Client: What chemical problem does this site on the Bacillaceae glutaredoxin pose?

Consultant: It is a largely helical surface where exposed hydrophobic side chains sit among charges and amides. A binder has to cover the greasy parts while offering partners to any polar groups it shields from water.

Client: The target sequence is MEVIVFSAKSCGFCHQQSEFLKRNGVEFIEKDVMADKTVFQEFQSLGGTGTPFTIVKRDGAIASKITGFNKDKLVQDLGIEELNG

The starting antibody Fv is VH: QVQLQQSGAELVKPGASVKLSCKASGYDVTRSFIQWVKQRPGQGLEWIGEILSYFRKINYNQKFKGKATLTVDTSSSTAYMQLSSLTSEDSAVYYCANDQLSKSYWGQGTTLTVSS VL: DVVMTQTPLSLPVSLGDQASISCRSSQSAVDSDGDYYLHWYLQKPGQSPKLLIYKASNRASGVPDRFSGSGSGTDFTLKISRVEAEDLGVYFCSQVTADSTTFGGGTKLEIK

The two are predicted to dock like this:
Amino acid sequence: MEVIVFSAKSCGFCHQQSEFLKRNGVEFIEKDVMADKTVFQEFQSLGGTGTPFTIVKRDGAIASKITGFNKDKLVQDLGIEELNG
Amino acid sequence: QVQLQQSGAELVKPGASVKLSCKASGYDVTRSFIQWVKQRPGQGLEWIGEILSYFRKINYNQKFKGKATLTVDTSSSTAYMQLSSLTSEDSAVYYCANDQLSKSYWGQGTTLTVSS
Amino acid sequence: DVVMTQTPLSLPVSLGDQASISCRSSQSAVDSDGDYYLHWYLQKPGQSPKLLIYKASNRASGVPDRFSGSGSGTDFTLKISRVEAEDLGVYFCSQVTADSTTFGGGTKLEIK
Repeated sequence: MEVIVFSAKSCGFCHQQSEFLKRNGVEFIEKDVMADKTVFQEFQSLGGTGTPFTIVKRDGAIASKITGFNKDKLVQDLGIEELNG
Repeated sequence: QVQLQQSGAELVKPGASVKLSCKASGYDVTRSFIQWVKQRPGQGLEWIGEILSYFRKINYNQKFKGKATLTVDTSSSTAYMQLSSLTSEDSAVYYCANDQLSKSYWGQGTTLTVSS
Repeated sequence: DVVMTQTPLSLPVSLGDQASISCRSSQSAVDSDGDYYLHWYLQKPGQSPKLLIYKASNRASGVPDRFSGSGSGTDFTLKISRVEAEDLGVYFCSQVTADSTTFGGGTKLEIK
């Protein structure tokens, strides 16, 4: 499973989602749509309309596209389990 | 359905400034890069710069820093390019364009003539 | 700074000929996923440029299959398998980087 998150440094929900994924032990690649025009064009071509925008790949194919910081969909699509600490 | 409508031809004197407009319809102008391109008569295309107002991101060709200023008015869905300290070298057709990778939308061009 | 070199500058053809236009970049156009952000445009007389090929080899919507793009690294080619009258005009390649776009000098496709 590969998780790609399109984000921007000025995006508050991007920071919240990043912290949520880290707390739940999810590895992800973060791509800054403001730093690289080609990253922004990739984001748009995948249907991105706002950040964060999360792509979940399984076996090299896109399994999920998640717009915004949507905890319920992230838990469902990433198979997140709560960890007792 | 996506359309970029540019302002009409301009005839200006050297040393003046001009503000060219590019009205967008059929999409949200603030969420895509609007690029500006210069084409002198019989010459190729020269990229001036681009603006993505949603993220307040502006990229300029170094050659045009100080010459061109790019803005977007979100209430009118219009991108603007101001050209300052005009000389005859600024006489050209200027295009605005929305480049969405697999789709590219161009305005019809605005002819600027700088004449003494 | 990226420098784009197109050859030839002028390409006289007869209708029905194959045409081949070369674009060389001083810097690789590859993104983080290994894709090439190298595009081709056609500008017909009196018109704005129109996208033909994006990311080296993908035809834009409505572009006939007689147009094909290929190449990798810094060397790219646009081919027209059978030139038609509506194909005449000036062809530009362009390279997109993280913060800029650069156009090639253009190739004029014209009748012999």

How do they meet?

Consultant: Every structure here is a model, and every change in binding is a prediction rather than a measurement. Numbering runs sequentially along each chain. HC and LC mark the antibody's heavy and light chains, and unmarked residues are the target's.

HC Phe33, HC Leu52 and HC Phe55 gather around Phe40. Lys37 has a salt bridge to HC Glu50 and a hydrogen bond to LC Thr101. The first heavy-chain loop reaches Gln44 and Thr49, while the first light-chain loop lies by Lys31, Thr38 and Glu42.

Client: What does HC p.Phe33Gln do?

Consultant: It is predicted to diminish binding. The phenyl ring in CDR-H1 rests against Lys37 and Phe40, whereas the glutamine variant yields no reliable pose. A polar amide may be a poor cover for an aromatic ring and the hydrocarbon stem of a lysine. The starting sequence remains the working design.

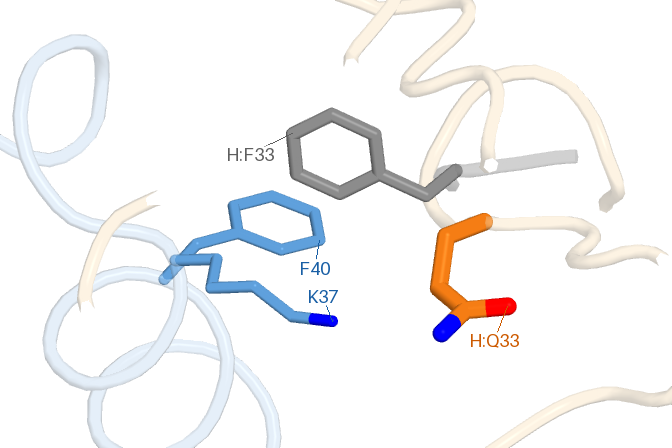
HC p.Phe33Gln beside Lys37 and Phe40, with the old side chain gray, the new one orange and the target's residues blue. Here and below, any dashes link polar atoms that lie close in one sampled model; the discussion ignores those that don't recur across predictions.

Client: And LC p.Tyr37Trp, in CDR-L1?

Consultant: Predicted binding is improved. Tyrosine lies against Thr38 and hydrogen-bonds to its backbone. Tryptophan gives up that bond but spans Thr38 and Gln41, and LC Ser100 gains a backbone hydrogen bond to Lys37. Broader coverage of the helix seems to be worth more than the hydroxyl. This becomes the working design.

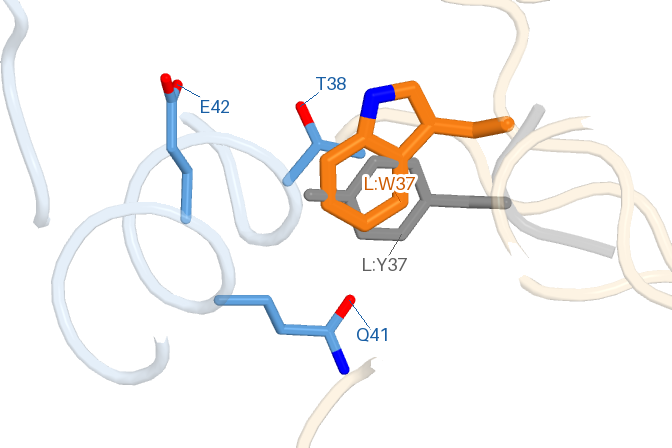
LC p.Tyr37Trp with Thr38, Gln41 and Glu42.

Client: What about LC p.Ser100Phe?

Consultant: The substitution is predicted to be harmless, leaving binding about the same. Serine's backbone bond to Lys37 disappears, and phenylalanine only grazes that residue. This CDR-L3 position apparently tolerates a ring without making much use of it, so serine stays.

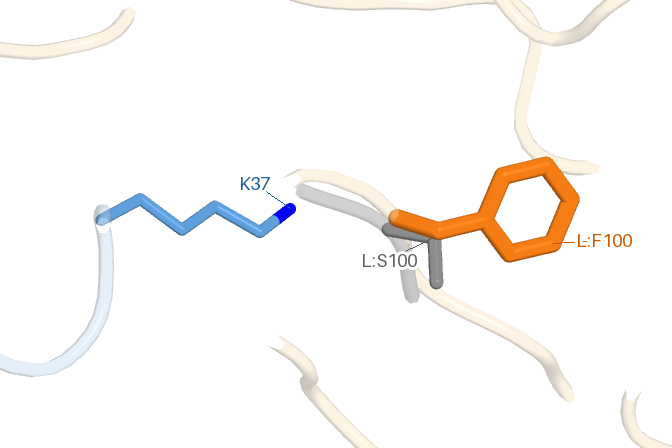
LC p.Ser100Phe near Lys37.

Client: How does HC p.Arg31Tyr/LC p.Thr97Leu fare?

Consultant: The pair is predicted to be harmful and is set aside. HC Tyr31 keeps arginine's backbone hydrogen bond to Gln44. LC Thr97 brushes Asp36, Lys37 and Thr38, and leucine brushes only Lys37 and Thr38. Such small differences do not explain the result or show which substitution is responsible.

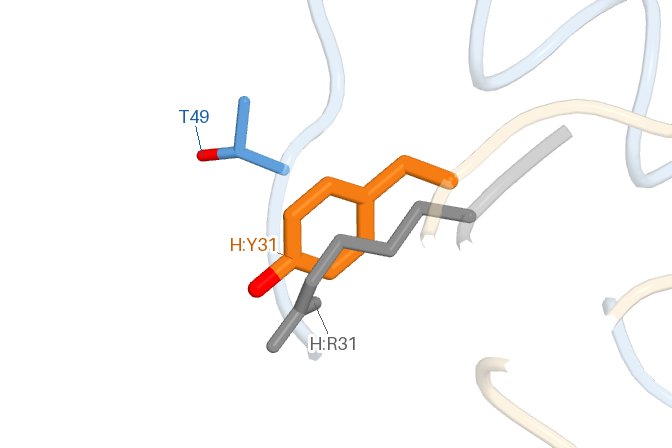
HC p.Arg31Tyr near Thr49.

Client: Suppose we take HC p.Leu52Asp/LC p.Ser32Arg?

Consultant: Predicted binding is reduced. Aspartate in CDR-H2 still meets Phe40, but puts a carboxylate against a nonpolar ring, which probably costs it favorable hydration. LC Arg32 skims Ile29 and Glu30 where serine skims Lys31, with no salt bridge to show for it. HC Ser32 also loses its hydrogen bond to Gln44. Neither substitution is kept.

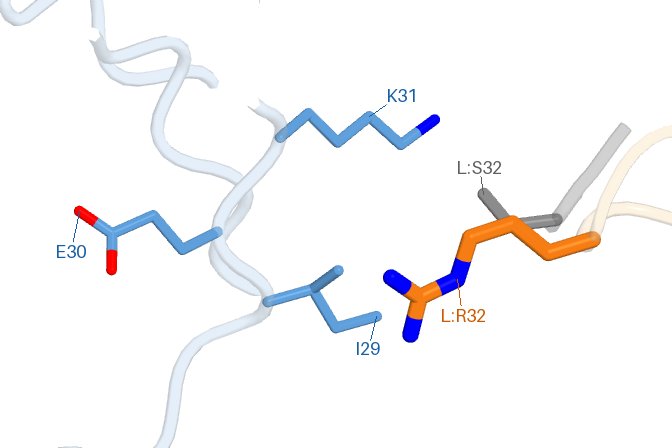
LC p.Ser32Arg with Ile29, Glu30 and Lys31.

Client: And HC p.Leu52Pro/LC p.Ser32Asp at the same positions?

Consultant: This variant is predicted to diminish binding too. HC Pro52 loses leucine's contact with Phe40, and LC Asp32 finds no lasting partner, even with Lys31 nearby. HC Tyr54 now leans on Phe40, apparently without making up the difference. Proline's short reach could be the trouble, though the pairing leaves that open.

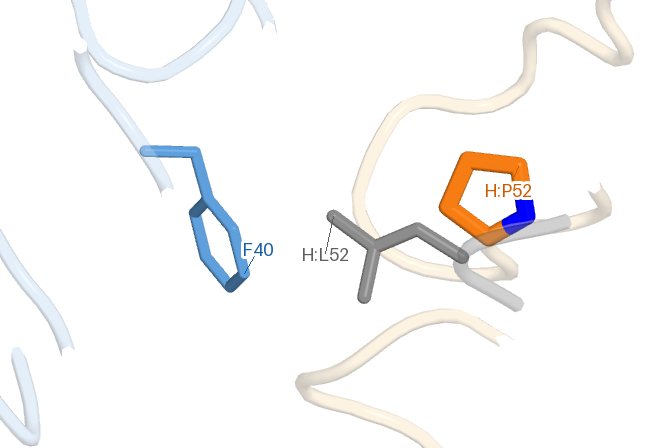
HC p.Leu52Pro near Phe40.

Client: What happens with HC p.Leu52Met/LC p.Ala98Ile?

Consultant: It is predicted to be harmful. Methionine preserves the contact with Phe40, and LC Ile98, like alanine, rests on Asp36 and bonds backbone to backbone with Lys37. The losses are among their neighbors, as HC Phe33 and LC Ser100 both let go of Lys37. Altered side-chain shapes may disturb the fit around that lysine. The working design still carries only LC Trp37 as a change.

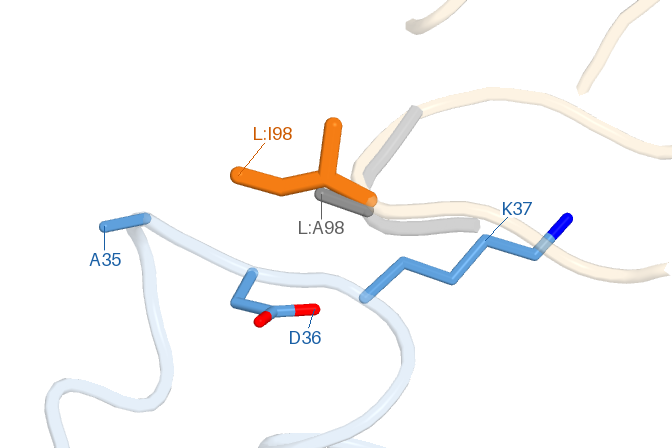
LC p.Ala98Ile with Ala35, Asp36 and Lys37.

Client: Where does LC p.Trp37Gly/LC p.Thr101Gln land?

Consultant: Predicted binding is sharply reduced. Glycine removes the ring covering Thr38 and Gln41, while glutamine in CDR-L3 replaces threonine's hydrogen bond to Lys37 with a glancing touch. HC Gln100 picks up Gln44 and LC Asp31 picks up Thr38, but these seem poor compensation. Either loss could account for much of the drop, and both substitutions are discarded.

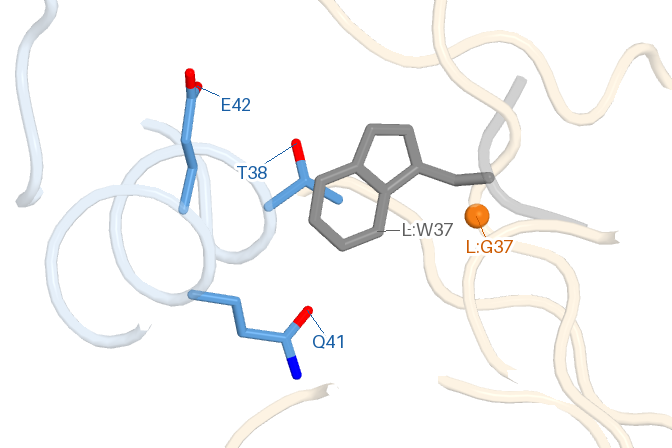
LC p.Trp37Gly with Thr38, Gln41 and Glu42.

Client: What of LC p.Thr97Ile alone?

Consultant: It is predicted to diminish binding. Threonine touches Asp36, Lys37 and Thr38 only lightly, and isoleucine has no consistent contact. Nearby, LC Ala98 leaves Asp36 and LC Ser100 loses its bond to Lys37, although LC Asp99 gains one to that lysine's backbone. I infer that threonine helps shape CDR-L3, which would also fit the leucine variant. It stays.

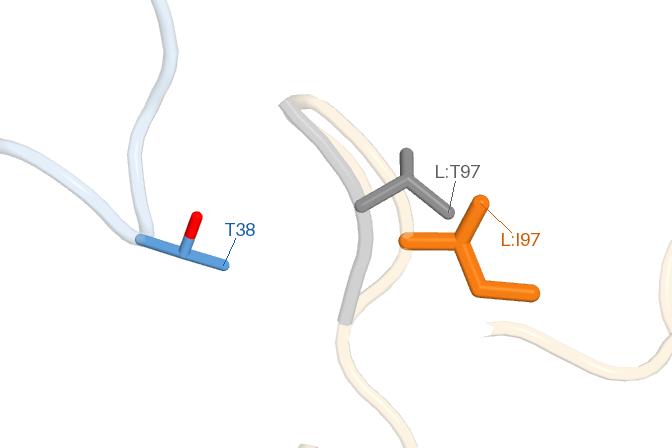
LC p.Thr97Ile near Thr38.

Client: How about HC p.Ser32Tyr/LC p.Asp33Gly?

Consultant: The combination is predicted to be harmful, so it is dropped. HC Tyr32 presses against Gln44 in place of serine's hydrogen bond. LC Gly33 sheds aspartate's unfavorable closeness to Glu42, but also its salt bridge with Lys31. The lost polar pairings may outweigh that relief, though their shares cannot be separated.

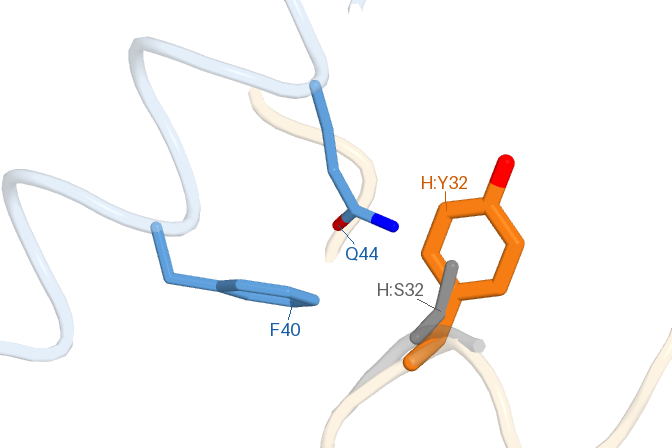
HC p.Ser32Tyr with Phe40 and Gln44.

Client: And HC p.Arg31Gln/HC p.Phe33Leu?

Consultant: Predicted binding is essentially unchanged. Leucine covers Lys37 and Phe40 as phenylalanine does, suggesting that this position need not be aromatic. HC Gln31 retains the backbone bond to Gln44 and adds contact with Thr49. HC Gln100 settles against Gln44, while HC Ser32 loses its bond there. With no net gain, the working design stands.

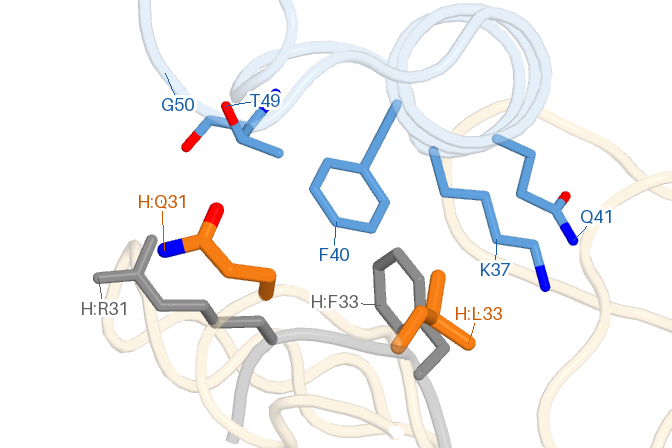
HC p.Arg31Gln/HC p.Phe33Leu with Lys37, Phe40, Gln41, Thr49 and Gly50.

Client: What comes of HC p.Phe33Asp/LC p.Ser32Ala?

Consultant: Predicted binding is reduced, and neither is adopted. Aspartate still touches Phe40 and hydrogen-bonds to Gln44, but loses Lys37 despite its opposite charge. HC Arg31 and HC Ser32 lose their bonds to Gln44, with the arginine now resting on Thr49. LC Ala32 gives up a faint contact with Lys31. Taken with the glutamine result, this suggests that HC position 33 prefers a nonpolar side chain.

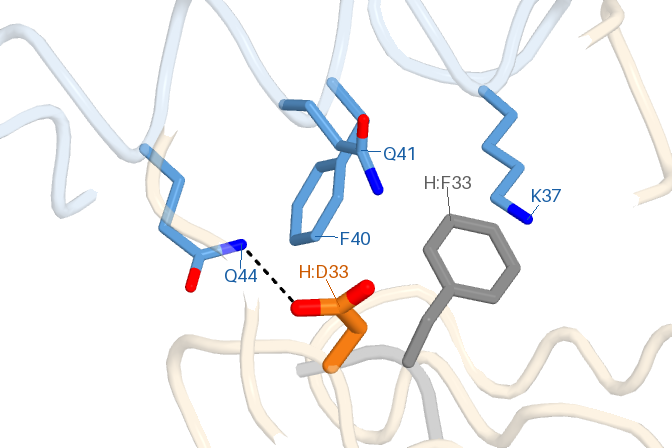
HC p.Phe33Asp with Lys37, Phe40, Gln41 and Gln44.

Client: What is the prediction for HC p.Phe33Met/HC p.Asp99Pro?

Consultant: Together they are predicted to boost binding. Methionine keeps Lys37 and Phe40 and extends to Gln41. Proline in CDR-H3 preserves aspartate's backbone hydrogen bond to Gln41. HC Arg31 gains contact with Thr49, while HC Ser32 loses its bond to Gln44. Methionine's flexibility may suit the uneven surface, and proline may steady its loop, but neither can claim the gain alone. Both join LC Trp37 in the working design.

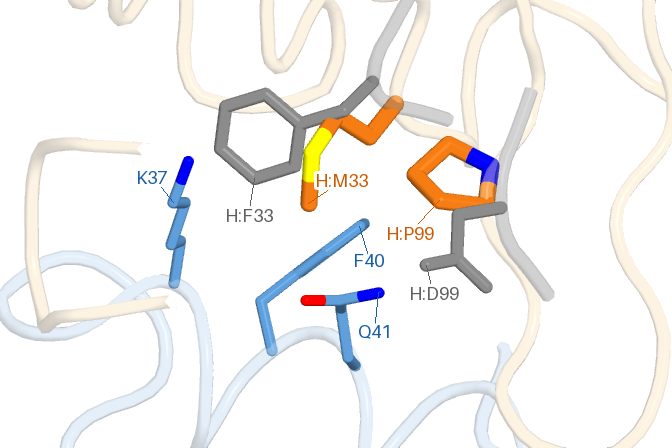
HC p.Phe33Met/HC p.Asp99Pro with Lys37, Phe40 and Gln41.

Client: What does HC p.Phe55Ser/HC p.Asn98Val bring?

Consultant: It is predicted to diminish binding. The CDR-H2 phenylalanine covers Val33, Met34 and Phe40, whereas serine reaches only Met34, although HC Tyr54 steps in against Met34 and Phe40. Neither residue at HC position 98 holds a steady contact, yet neighboring HC Pro99 loses its bond to Gln41. Poorer hydrophobic coverage and a shifted CDR-H3 are both plausible causes. The variant is not kept.

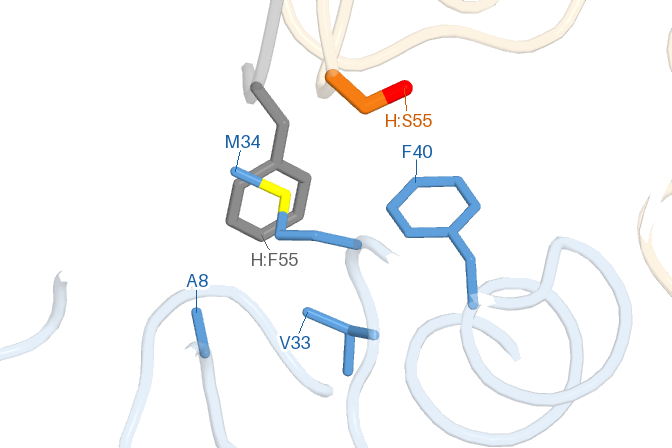
HC p.Phe55Ser with Ala8, Val33, Met34 and Phe40.

Client: And LC p.Thr101Tyr?

Consultant: That is predicted to be very harmful. Tyrosine lies against Lys37 without threonine's hydrogen bond. HC Met33 loses Lys37 and Gln41, and HC Arg31 loses its bond to Gln44, while LC Val96 gains Thr38. As the glutamine variant also suggests, there seems to be room here for a small hydroxyl partner rather than a longer side chain. Threonine remains.

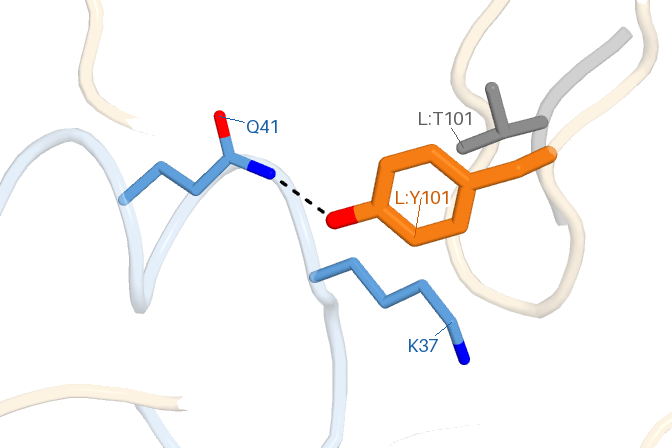
LC p.Thr101Tyr with Lys37 and Gln41.

Client: How does HC p.Arg31Trp/HC p.Leu101Ala turn out?

Consultant: Predicted binding is improved. Tryptophan spreads over Phe43, Thr49 and Gly50, keeping a hydrogen bond to the Thr49 backbone but losing arginine's bond to Gln44. In CDR-H3, alanine trades leucine's packing on Gln41 and Ser45 for a backbone-to-backbone bond with Gln41 and contact with Glu42.

Elsewhere, HC Pro99 loses its bond to Gln41, HC Met33 gains a backbone bond to Gln44, HC Phe55 reaches Ala8 and HC Lys57 reaches Met34. A broad ring in one loop and less bulk in another may let the heavy chain sit closer. Both enter the working design, with their separate contributions unknown.

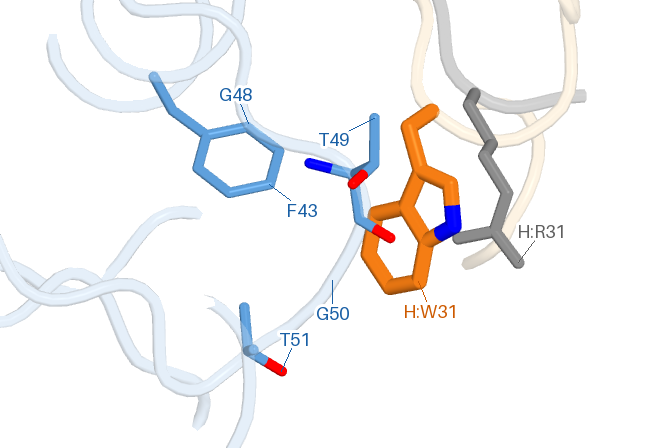
HC p.Arg31Trp with Phe43, Gly48, Thr49, Gly50 and Thr51.

Client: What about HC p.Glu50His?

Consultant: It is predicted to diminish binding severely. The CDR-H2 glutamate lies along Lys37 and forms a salt bridge with it, while the histidine variant has no dependable pose. Histidine cannot supply the negative charge, which probably leaves the enclosed lysine without a counterion. Glutamate stays.

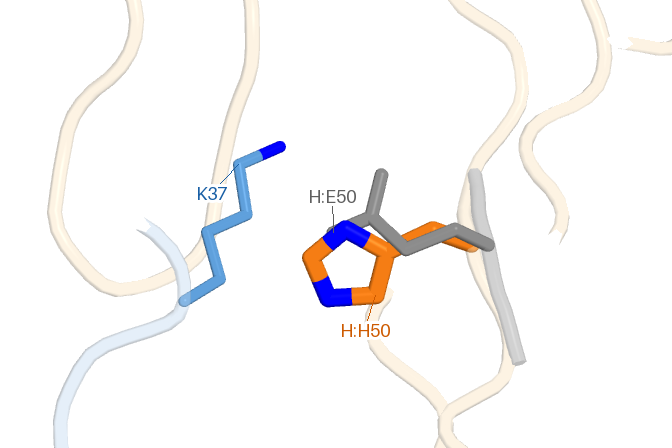
HC p.Glu50His near Lys37, with the variant laid onto the earlier design's pose.

Client: Which design comes out best overall?

Consultant: The one carrying HC p.Arg31Trp/HC p.Phe33Met/HC p.Asp99Pro/HC p.Leu101Ala/LC p.Tyr37Trp. Its predicted binding is greatly improved over the start, and its interface is modelled with confidence.

Its sequence is VH: QVQLQQSGAELVKPGASVKLSCKASGYDVTWSMIQWVKQRPGQGLEWIGEILSYFRKINYNQKFKGKATLTVDTSSSTAYMQLSSLTSEDSAVYYCANPQASKSYWGQGTTLTVSS VL: DVVMTQTPLSLPVSLGDQASISCRSSQSAVDSDGDYWLHWYLQKPGQSPKLLIYKASNRASGVPDRFSGSGSGTDFTLKISRVEAEDLGVYFCSQVTADSTTFGGGTKLEIK

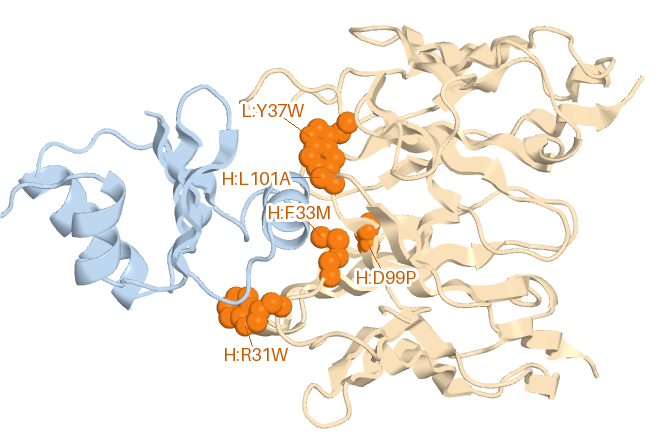
The whole final complex, with the target pale blue, the binder pale orange and the side chains that differ from the start as orange spheres.

Client: So what does this target want from a binder?

Consultant: The predictions favor a close polar fit around Lys37, with a carboxylate at HC Glu50, a small hydroxyl at LC Thr101 and CDR-L3 backbone contacts apparently supported by LC Thr97. Around Phe40 they favor nonpolar cover from HC Met33, HC Leu52 and HC Phe55, the last extending over Val33 and Met34.

They also favor broad rings on the flanks, with LC Trp37 over Thr38 and Gln41, and HC Trp31 over Phe43, Thr49 and Gly50. Compact HC Pro99 and HC Ala101 offer backbone bonds to Gln44 and Gln41. The support for these heavy-chain choices comes from paired substitutions. LC Asp33 pairs with Lys31 and LC Lys55 with Glu42, though nearby light-chain aspartates still confront Glu42 with like charge.

The predictions argue against polar replacements facing Phe40, stripping away the rings that cover the site and, above all, crowding Lys37 or removing its charged and hydrogen-bonding partners.